The surface this binder covers is mostly helical. One side is a long helix bearing leucine, alanine, tryptophan and phenylalanine, and the other is a neighbouring patch of isoleucines and threonines with a lysine close by. It belongs to an ANTAR domain-containing protein from the Telluria group, and the binder is a 79-residue minibinder.

Target sequence: MSKSELGLVLVKSRWRDADETAREQILLEMKQRGLSITDAIIALTMSKFYTLGEAKAYVSSSSAWHVEAENGKVLHEIAWQALEDFCATSPHMSYSVTET

Starting binder: NPNKSGIEILMELLSKAFSEKTIIKFLEKMAEIKKSKDFSGKTKDETLDEILYEIILKDPNEDLKAIARILFVFDPLNQ

Predicted structure:
């Protein structure tokens, strides 16, 4: 079972009836079982209790993962800059010859 | 470094774990998704999150999924 599949099982079995304190404990249990912040976000999103943006916001502000979420902001910005640079050169220019 | 492009910075970050060819394929996949969907009205963070999420869930290439997880919220695969 993948870690995101384990996270989804924990969410589907426990989340609906959990208050906020219990939901924090579910997130801590995911982390203790070796799930990553992404696994938790996927679990909440796939469960349909949250949209992707809601799930990311909830997990990113949680006591379980707020430190990891803060550390990731610079990488997210770098990824966006890389995408913009790539798109600016791709529609109208010769593409890289490094494929295949 | 303020003199480096986003692509150059991404290559430096990922090149120890992934080939240049793989990183280019990842950029191509993000661009393909961005072109194929309507992201009008979304912030850059929302747009990027949705692109990375689609790769994480749907792409058949495990290297592209791993790159997307790293960039989504600094999620190196737990080992």
């Amino acid at each position: 079972m993948s870690k995101s599949e384990l996270g989804l099982v924990l969410v589907k079995s426990r989340w609906r009836d959990a208050d906020e304190t219990a939901r924090e404990q579910i997130l801590l249990e995911m982390k203790q079982r070796g799930l990553s912040i992404t696994d938790a976000i996927i679990a909440l999103t796939m469960s349909k209790f949250y949209t992707l943006g809601e799930a990311k916001a909830y997990v990113s502000s949680s006591s379980a993962w707020h430190v990891e979420a803060e550390n990731g902001k610079v990488l997210h910005e770098i990824a966006w800059q890389a995408l913009e640079d790539f798109c600016a050169t791709s529609p109208h220019m010769s593409y890289s010859v490094t494929e295949t | 470094n303020p003199n480096k492009s986003g692509i150059e910075i991404l290559m430096e970050l990922l090149s120890k774990a992934f080939s240049e060819k793989t990183i280019i394929k990842f950029l191509e996949k993000m661009a393909e998704i961005k072109k194929s969907k309507d992201f009008s009205g979304k912030t850059k963070d929302e747009t990027l999150d949705e692109i990375l999420y689609e790769i994480i869930l749907k792409d058949p290439n495990e290297d592209l999924k791993a790159i997307a997880r790293i960039l989504f919220v600094f999620d190196p695969l737990n080992q």

Every structure and binding effect here, however believable, is computed rather than measured. Each variant is compared with the parent, the best design so far, and its replacements are carried forward only if it does better.

Could you tell me whether L27G with A31D improves the binder's predicted affinity for the target?

Result: No, predicted affinity drops sharply. In the parent, binder Leu27 rests against target Ala82 and Phe86, and binder Ala31 also meets Phe86. The variant sits differently: Gly27 only grazes Cys87, Met93 and Tyr95, while Asp31 lies against Tyr95. Removing a large nonpolar side chain and adding a charge could each spoil the fit around Phe86.

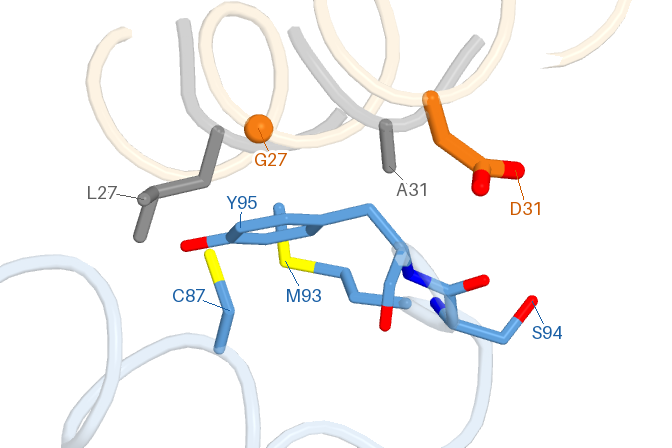
L27G and A31D near target Cys87, Met93 and Tyr95, with the old binder laid onto the new pose, old side chains in gray, new ones in orange and target residues in blue. Each close-up shows one of several predicted models, with close polar atoms joined by dashes; the text counts only contacts that most of the models share.

Does K44R make this a weaker binder in the model?

Result: No, predicted binding is essentially unchanged. Lys44, in the binder's third helix, forms a salt bridge with target Glu77 and lies against Trp80. Arginine keeps the tryptophan contact without the bridge, which suggests that this charge pair is dispensable.

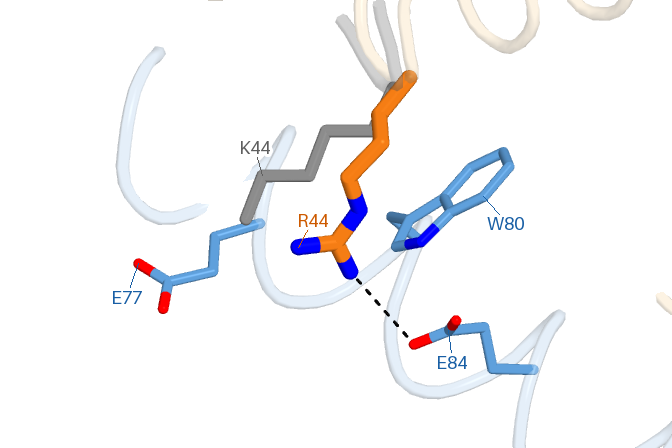
K44R with target Glu77, Trp80 and Glu84.

What is the predicted binding consequence of E28P with F74M?

Result: Negligible. Binder Pro28 touches target Phe86, as the glutamate does, and adds Tyr95. In the binder's tail loop, Met74 keeps the phenylalanine's contacts with target Gly72 and Leu75 and also reaches Asn71. Neither original side chain seems essential.

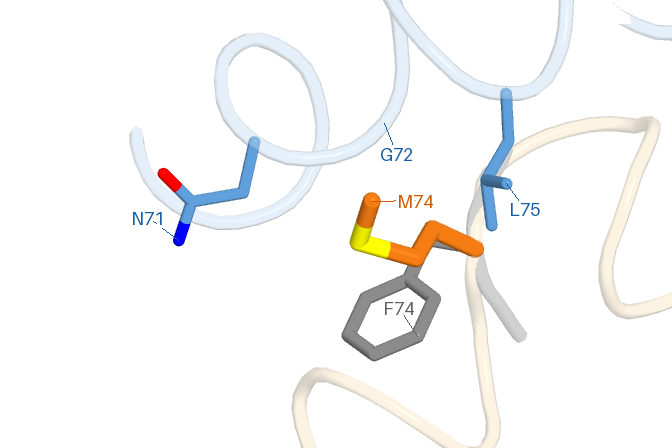
F74M with target Asn71, Gly72 and Leu75.

Is predicted binding lost with G6A and L71V?

Result: No, it is gained, and this variant becomes the parent. In the binder's first helix, Gly6 offers a backbone hydrogen bond to target Asp85, whereas Ala6 nestles against Gln81 and Ala82. In the fourth helix, Val71 retains the leucine's contact with target Ala79. Alanine adds a little nonpolar surface and generally suits a helix better than glycine, but the credit belongs to the pair.

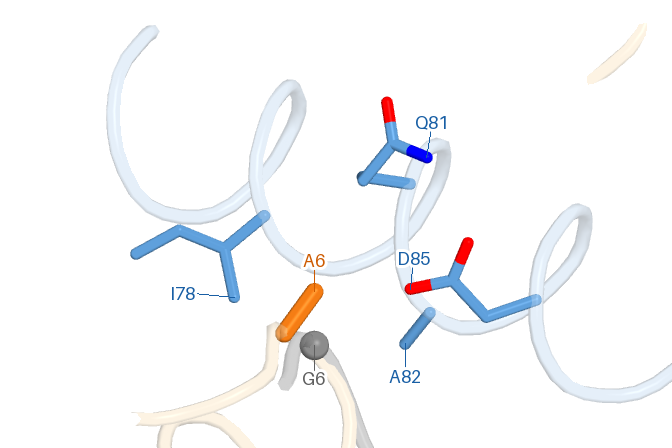
G6A with target Ile78, Gln81, Ala82 and Asp85.

Would you say that F72L with F74L improves predicted affinity?

Result: No, predicted affinity is steady. Binder Phe72 sits among target Thr38, Ile41, Leu52 and Lys56. Leucine gives up that packing but keeps the backbone hydrogen bond to Lys56. Binder Leu74 settles against target Asn71 and Gly72, where the parent's phenylalanine makes only slight contact. New contacts from binder Val71 to target Leu75 and binder Val73 to target Ile41 may compensate for the lost packing.

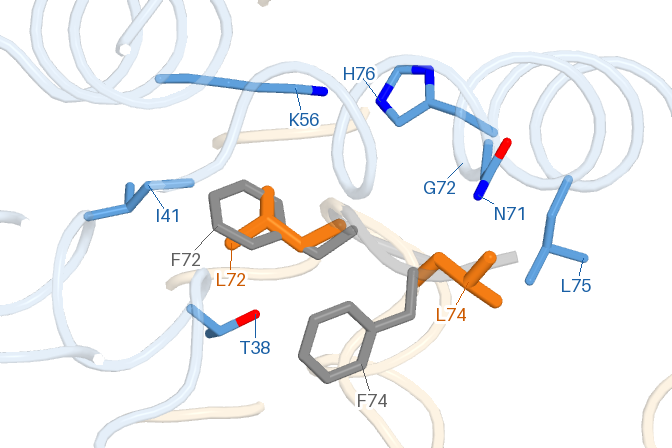
F72L and F74L with target Thr38, Ile41, Lys56, Asn71, Gly72 and Leu75.

Do I70W and F72Q weaken the modelled binding?

Result: Yes, it is much weaker. Binder position 70 only brushes target Leu75, whether it holds isoleucine or tryptophan. Gln72 keeps Thr38 but loses the phenylalanine's other partners and the hydrogen bond to Lys56. Since leucine is tolerated here, a polar amide may be a poor match for this largely nonpolar patch, though the bulky tryptophan could also be responsible.

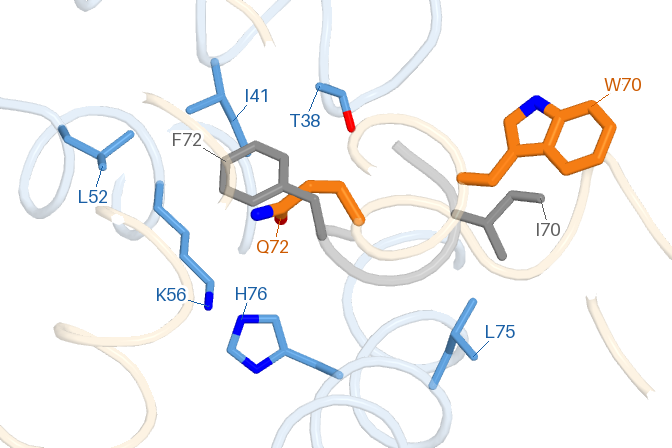
I70W and F72Q with target Thr38, Ile41, Leu52, Lys56 and Leu75.

What verdict describes the predicted effect of A6G with Y53V?

Result: Decline, and a large one. Binder Gly6 recovers its hydrogen bond to target Asp85 and gives up the alanine's packing. Tyr53, in the binder's third helix, spans target Thr45 and Leu52, but the shorter valine reaches only Leu52. The missing ring is a plausible cause, although its effect cannot be separated from that of restoring glycine.

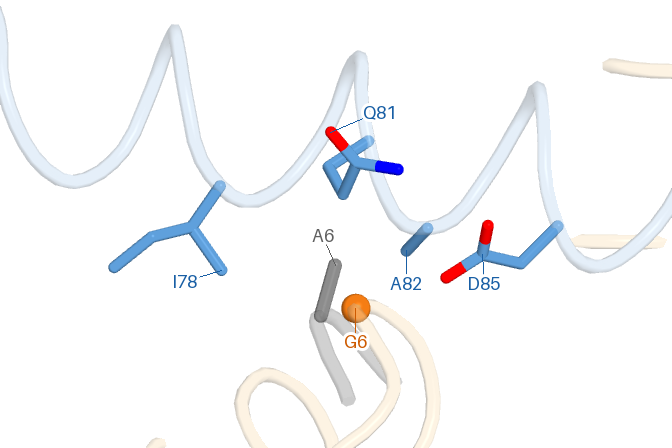
A6G with target Ile78, Gln81, Ala82 and Asp85.

Does the model lose binding with I9L and L48T?

Result: Yes, predicted binding declines. Binder Leu9 meets target Ile78 just as the isoleucine does. Binder Leu48 lies across target His76 and Trp80, while threonine touches only the histidine. A smaller, more polar side chain probably covers the tryptophan less well, but the replacement at position 9 may contribute.

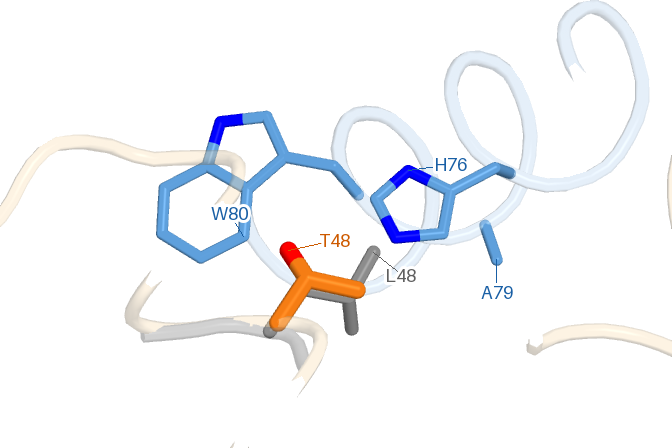
L48T with target His76, Ala79 and Trp80.

Can you tell me whether I51K improves predicted affinity?

Result: No, predicted affinity drops. Ile51, in the binder's third helix, hardly reaches target Leu83. Lysine makes fuller contact with it, but binder Lys34 loses its hold on both Trp80 and Leu83. The new lysine may displace or repel the existing one, and its charge is a poor partner for leucine.

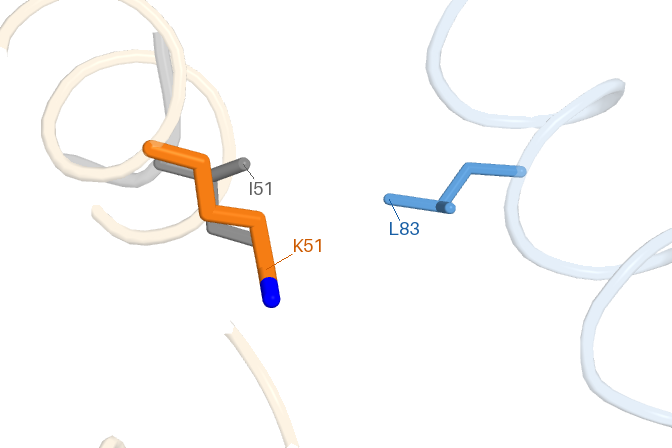
I51K with target Leu83.

Does L77N make for a weaker binder in the prediction?

Result: No, a stronger one, and it becomes the parent. Position 77, in the binder's tail loop, has no lasting target contact as either leucine or asparagine. Elsewhere, binder Tyr53 and Ile56 gain contact with target Ile42 as binder Leu57 loses it, and binder Arg69 trades a hydrogen bond to target Ser36 for a backbone one to Thr38. A polar residue may suit this loop better, but direct contacts do not explain the gain.

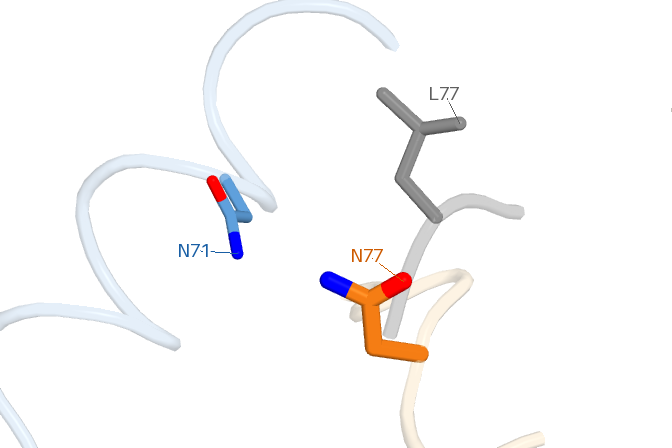
L77N near target Asn71, with the old binder laid onto the new pose.

How would you sum up the predicted consequence of D49S?

Result: Decline, and a steep one. Asp49, in the binder's third helix, forms a salt bridge with target Lys56 and a hydrogen bond with His76. Serine hydrogen-bonds to both but carries no charge. Binder Asp45 takes up a salt bridge with Lys56 without rescuing the variant, so the negative charge appears to matter at position 49 in particular.

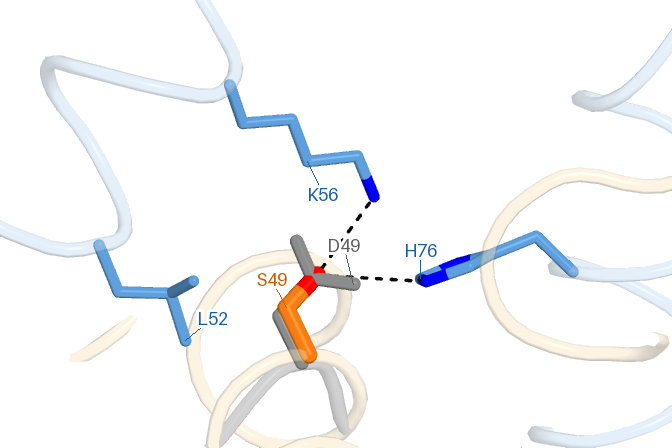
D49S with target Leu52, Lys56 and His76.

Is binding expected to be lost with L13A and K35F?

Result: No, predicted binding is preserved. Binder Leu13 only skims target Leu75 and Ile78, and alanine still skims Leu75. In the binder's second helix, Lys35 scarcely meets target His92, while phenylalanine rests on Cys87. Both positions seem peripheral, and the added contact brings no evident benefit.

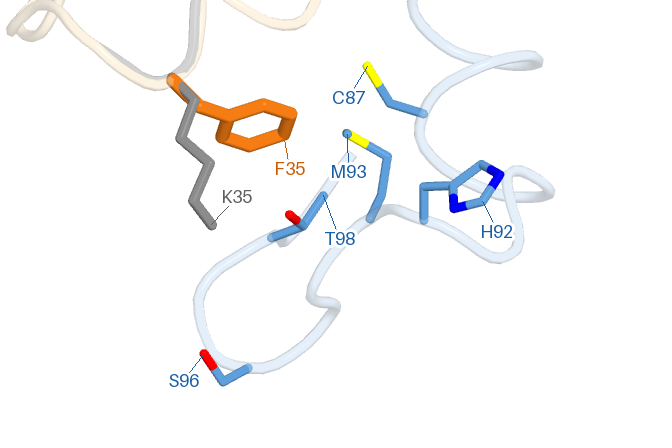
K35F with target Cys87, His92 and Met93.

Would you tell me whether E28T with V71H improves the computed affinity?

Result: No, computed affinity holds steady. Binder Thr28 keeps the contact with target Phe86. Binder His71 retains the valine's partner, Ala79, and adds both packing and a hydrogen bond to the backbone of target Leu75. These gains may be offset by binder Ile56 leaving target Ile42 and binder Arg69 losing its bond to Thr38.

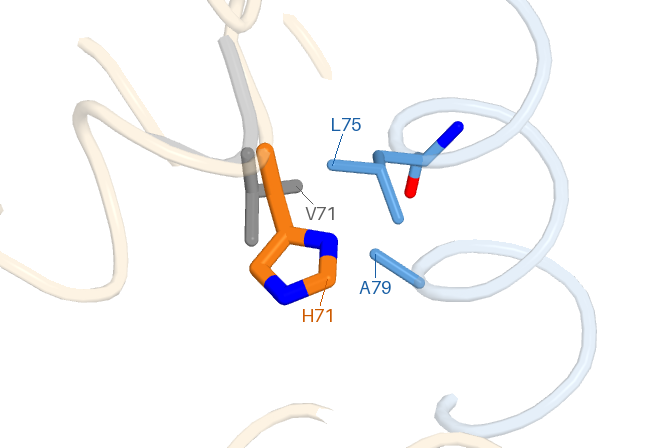
V71H with target Leu75 and Ala79.

Do L48V and Y53A make this a weaker binder in the model?

Result: Yes, far weaker. Binder Val48 still touches target His76 and Trp80. Binder Ala53 keeps Leu52 but cannot reach Ile42 or Thr45 as tyrosine does. Both variants that shorten Tyr53 fare badly, which points to a need for its large ring, though each carries a second replacement.

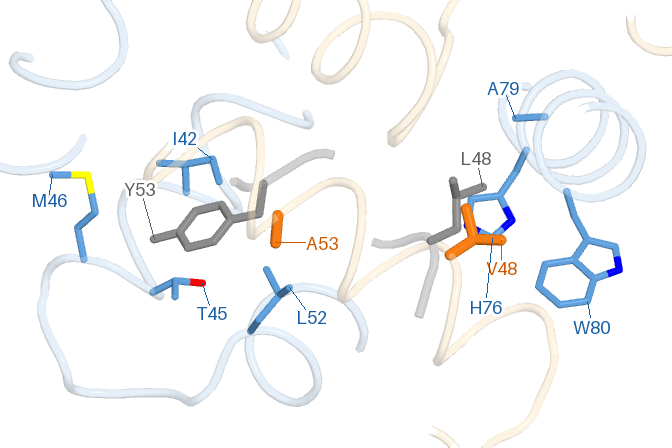
L48V and Y53A with target Ile42, Thr45, Leu52, His76 and Trp80.

What is predicted for binding with D45G and I51R?

Result: Decline, by a wide margin. In the parent, binder Asp45 lies against target His76 and binder Ile51 sits at the edge of Leu83. The variant yields no reliable bound structure, so its contacts cannot be read. Glycine may loosen the third helix, and arginine brings a positive charge to the position where lysine also does poorly.

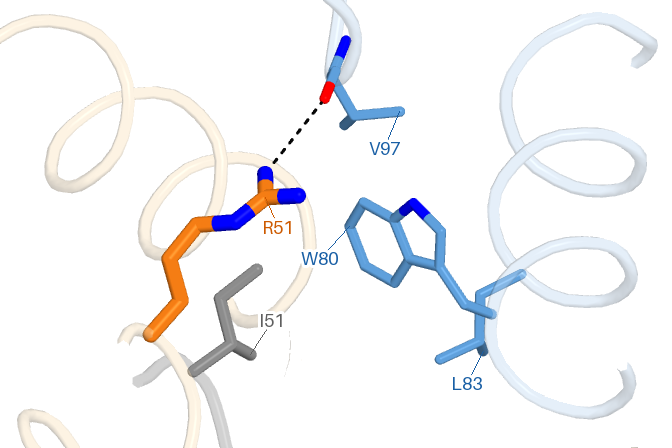
I51R with target Trp80, Leu83 and Val97.

Is predicted binding lost with F72Y?

Result: Yes, predicted binding declines sharply. In the current parent, binder Phe72 contacts target Thr38, Ile41 and Leu52. Tyrosine keeps the first two and exchanges Leu52 for Lys56, including a backbone hydrogen bond, while binder Tyr53 and Ile56 both leave target Ile42. Only a hydroxyl is added, so this site probably has little tolerance for a polar group, in keeping with the glutamine variant.

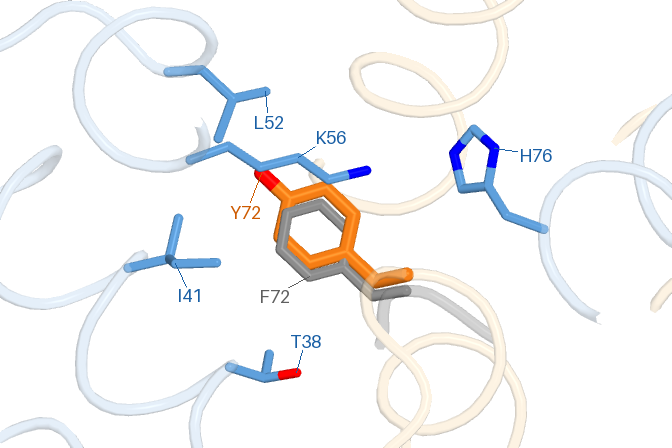
F72Y with target Thr38, Ile41, Leu52, Lys56 and His76.

Could you say whether L27R improves predicted affinity?

Result: No, predicted affinity falls a long way. Binder Leu27 covers target Ala82 and Phe86, and with arginine the model finds no dependable placement for the binder. A long, charged side chain is likely to be costly against such a nonpolar surface. Together with the earlier glycine variant, this suggests that position 27 needs hydrophobic bulk.

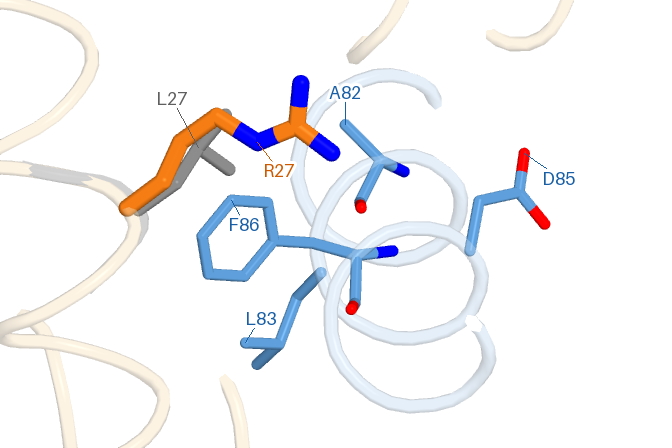
L27R with target Ala82, Leu83, Asp85 and Phe86, the variant laid onto the earlier design's pose.

Does L13W weaken the computed binding?

Result: No, computed binding is about the same. Tryptophan rests on target Leu75, where binder Leu13 has only glancing contact with Leu75 and Ile78. With alanine also tolerated, side-chain size seems to matter little at this spot in the first helix.

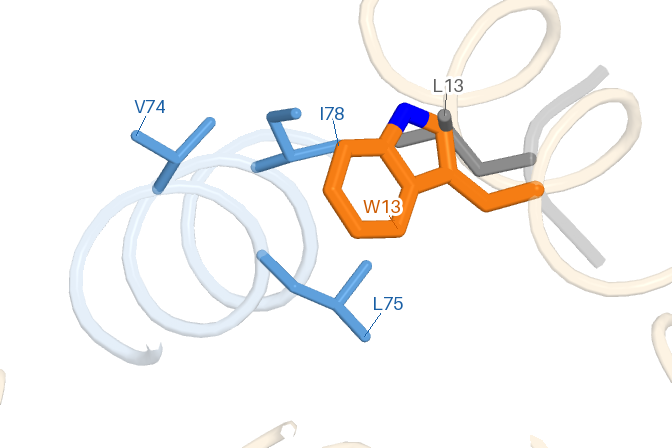
L13W with target Val74, Leu75 and Ile78.

Which verdict captures the predicted binding consequence of D75Y?

Result: Decline, and a severe one. Asp75, in the binder's tail loop, lies against target Glu68, an apparently unfavourable meeting of two negative charges. Tyrosine removes that pairing and forms a backbone-to-backbone hydrogen bond with target Ala69. The contacts do not account for the loss, although the aspartate may help to shape the loop.

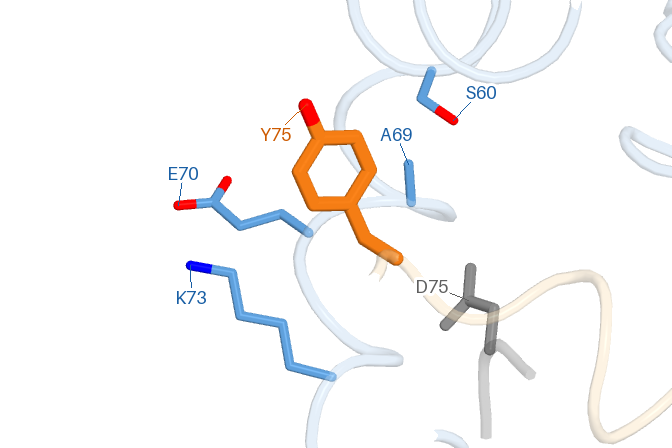
D75Y with target Ser60, Ala69, Glu70 and Lys73, the old binder laid onto the new pose.

The best design overall carries G6A, L71V and L77N. It is predicted to bind better than the starting binder, and its interface is modelled with confidence.

Final binder: NPNKSAIEILMELLSKAFSEKTIIKFLEKMAEIKKSKDFSGKTKDETLDEILYEIILKDPNEDLKAIARIVFVFDPNNQ

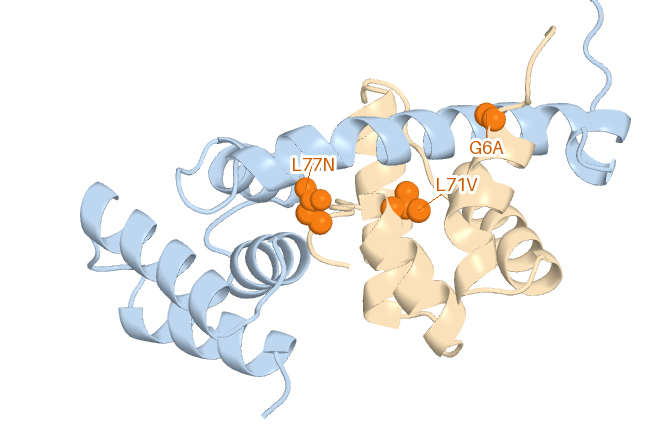
The final complex, with the target in pale blue, the binder in pale orange and the side chains that differ from the start as orange spheres.

Against this target, the predictions favour nonpolar cover for two patches and a charge pair between them. On the long target helix, that means leucine at binder position 27 over Ala82 and Phe86, and probably leucine at 48 across His76 and Trp80. On the neighbouring patch, it means a nonpolar residue at binder position 72, phenylalanine or perhaps leucine, facing Thr38, Ile41 and Leu52, and probably tyrosine's large ring at 53 over Ile42, Thr45 and Leu52. Between them, binder Asp49 supplies the negative charge for target Lys56.

The predictions also favour binder Ala6 with Val71, and asparagine over leucine at 77, even though that residue has no steady target contact. Binder positions 13, 28, 35, 44 and 74 accept the alternatives tried, with no clear gain from their extra contacts. The changes to avoid, on this computed evidence, are a charge or a gap at 27, a polar side chain at 72, a positive charge at 51, a shortened residue at 53, loss of the charge at 49, and tyrosine in place of Asp75.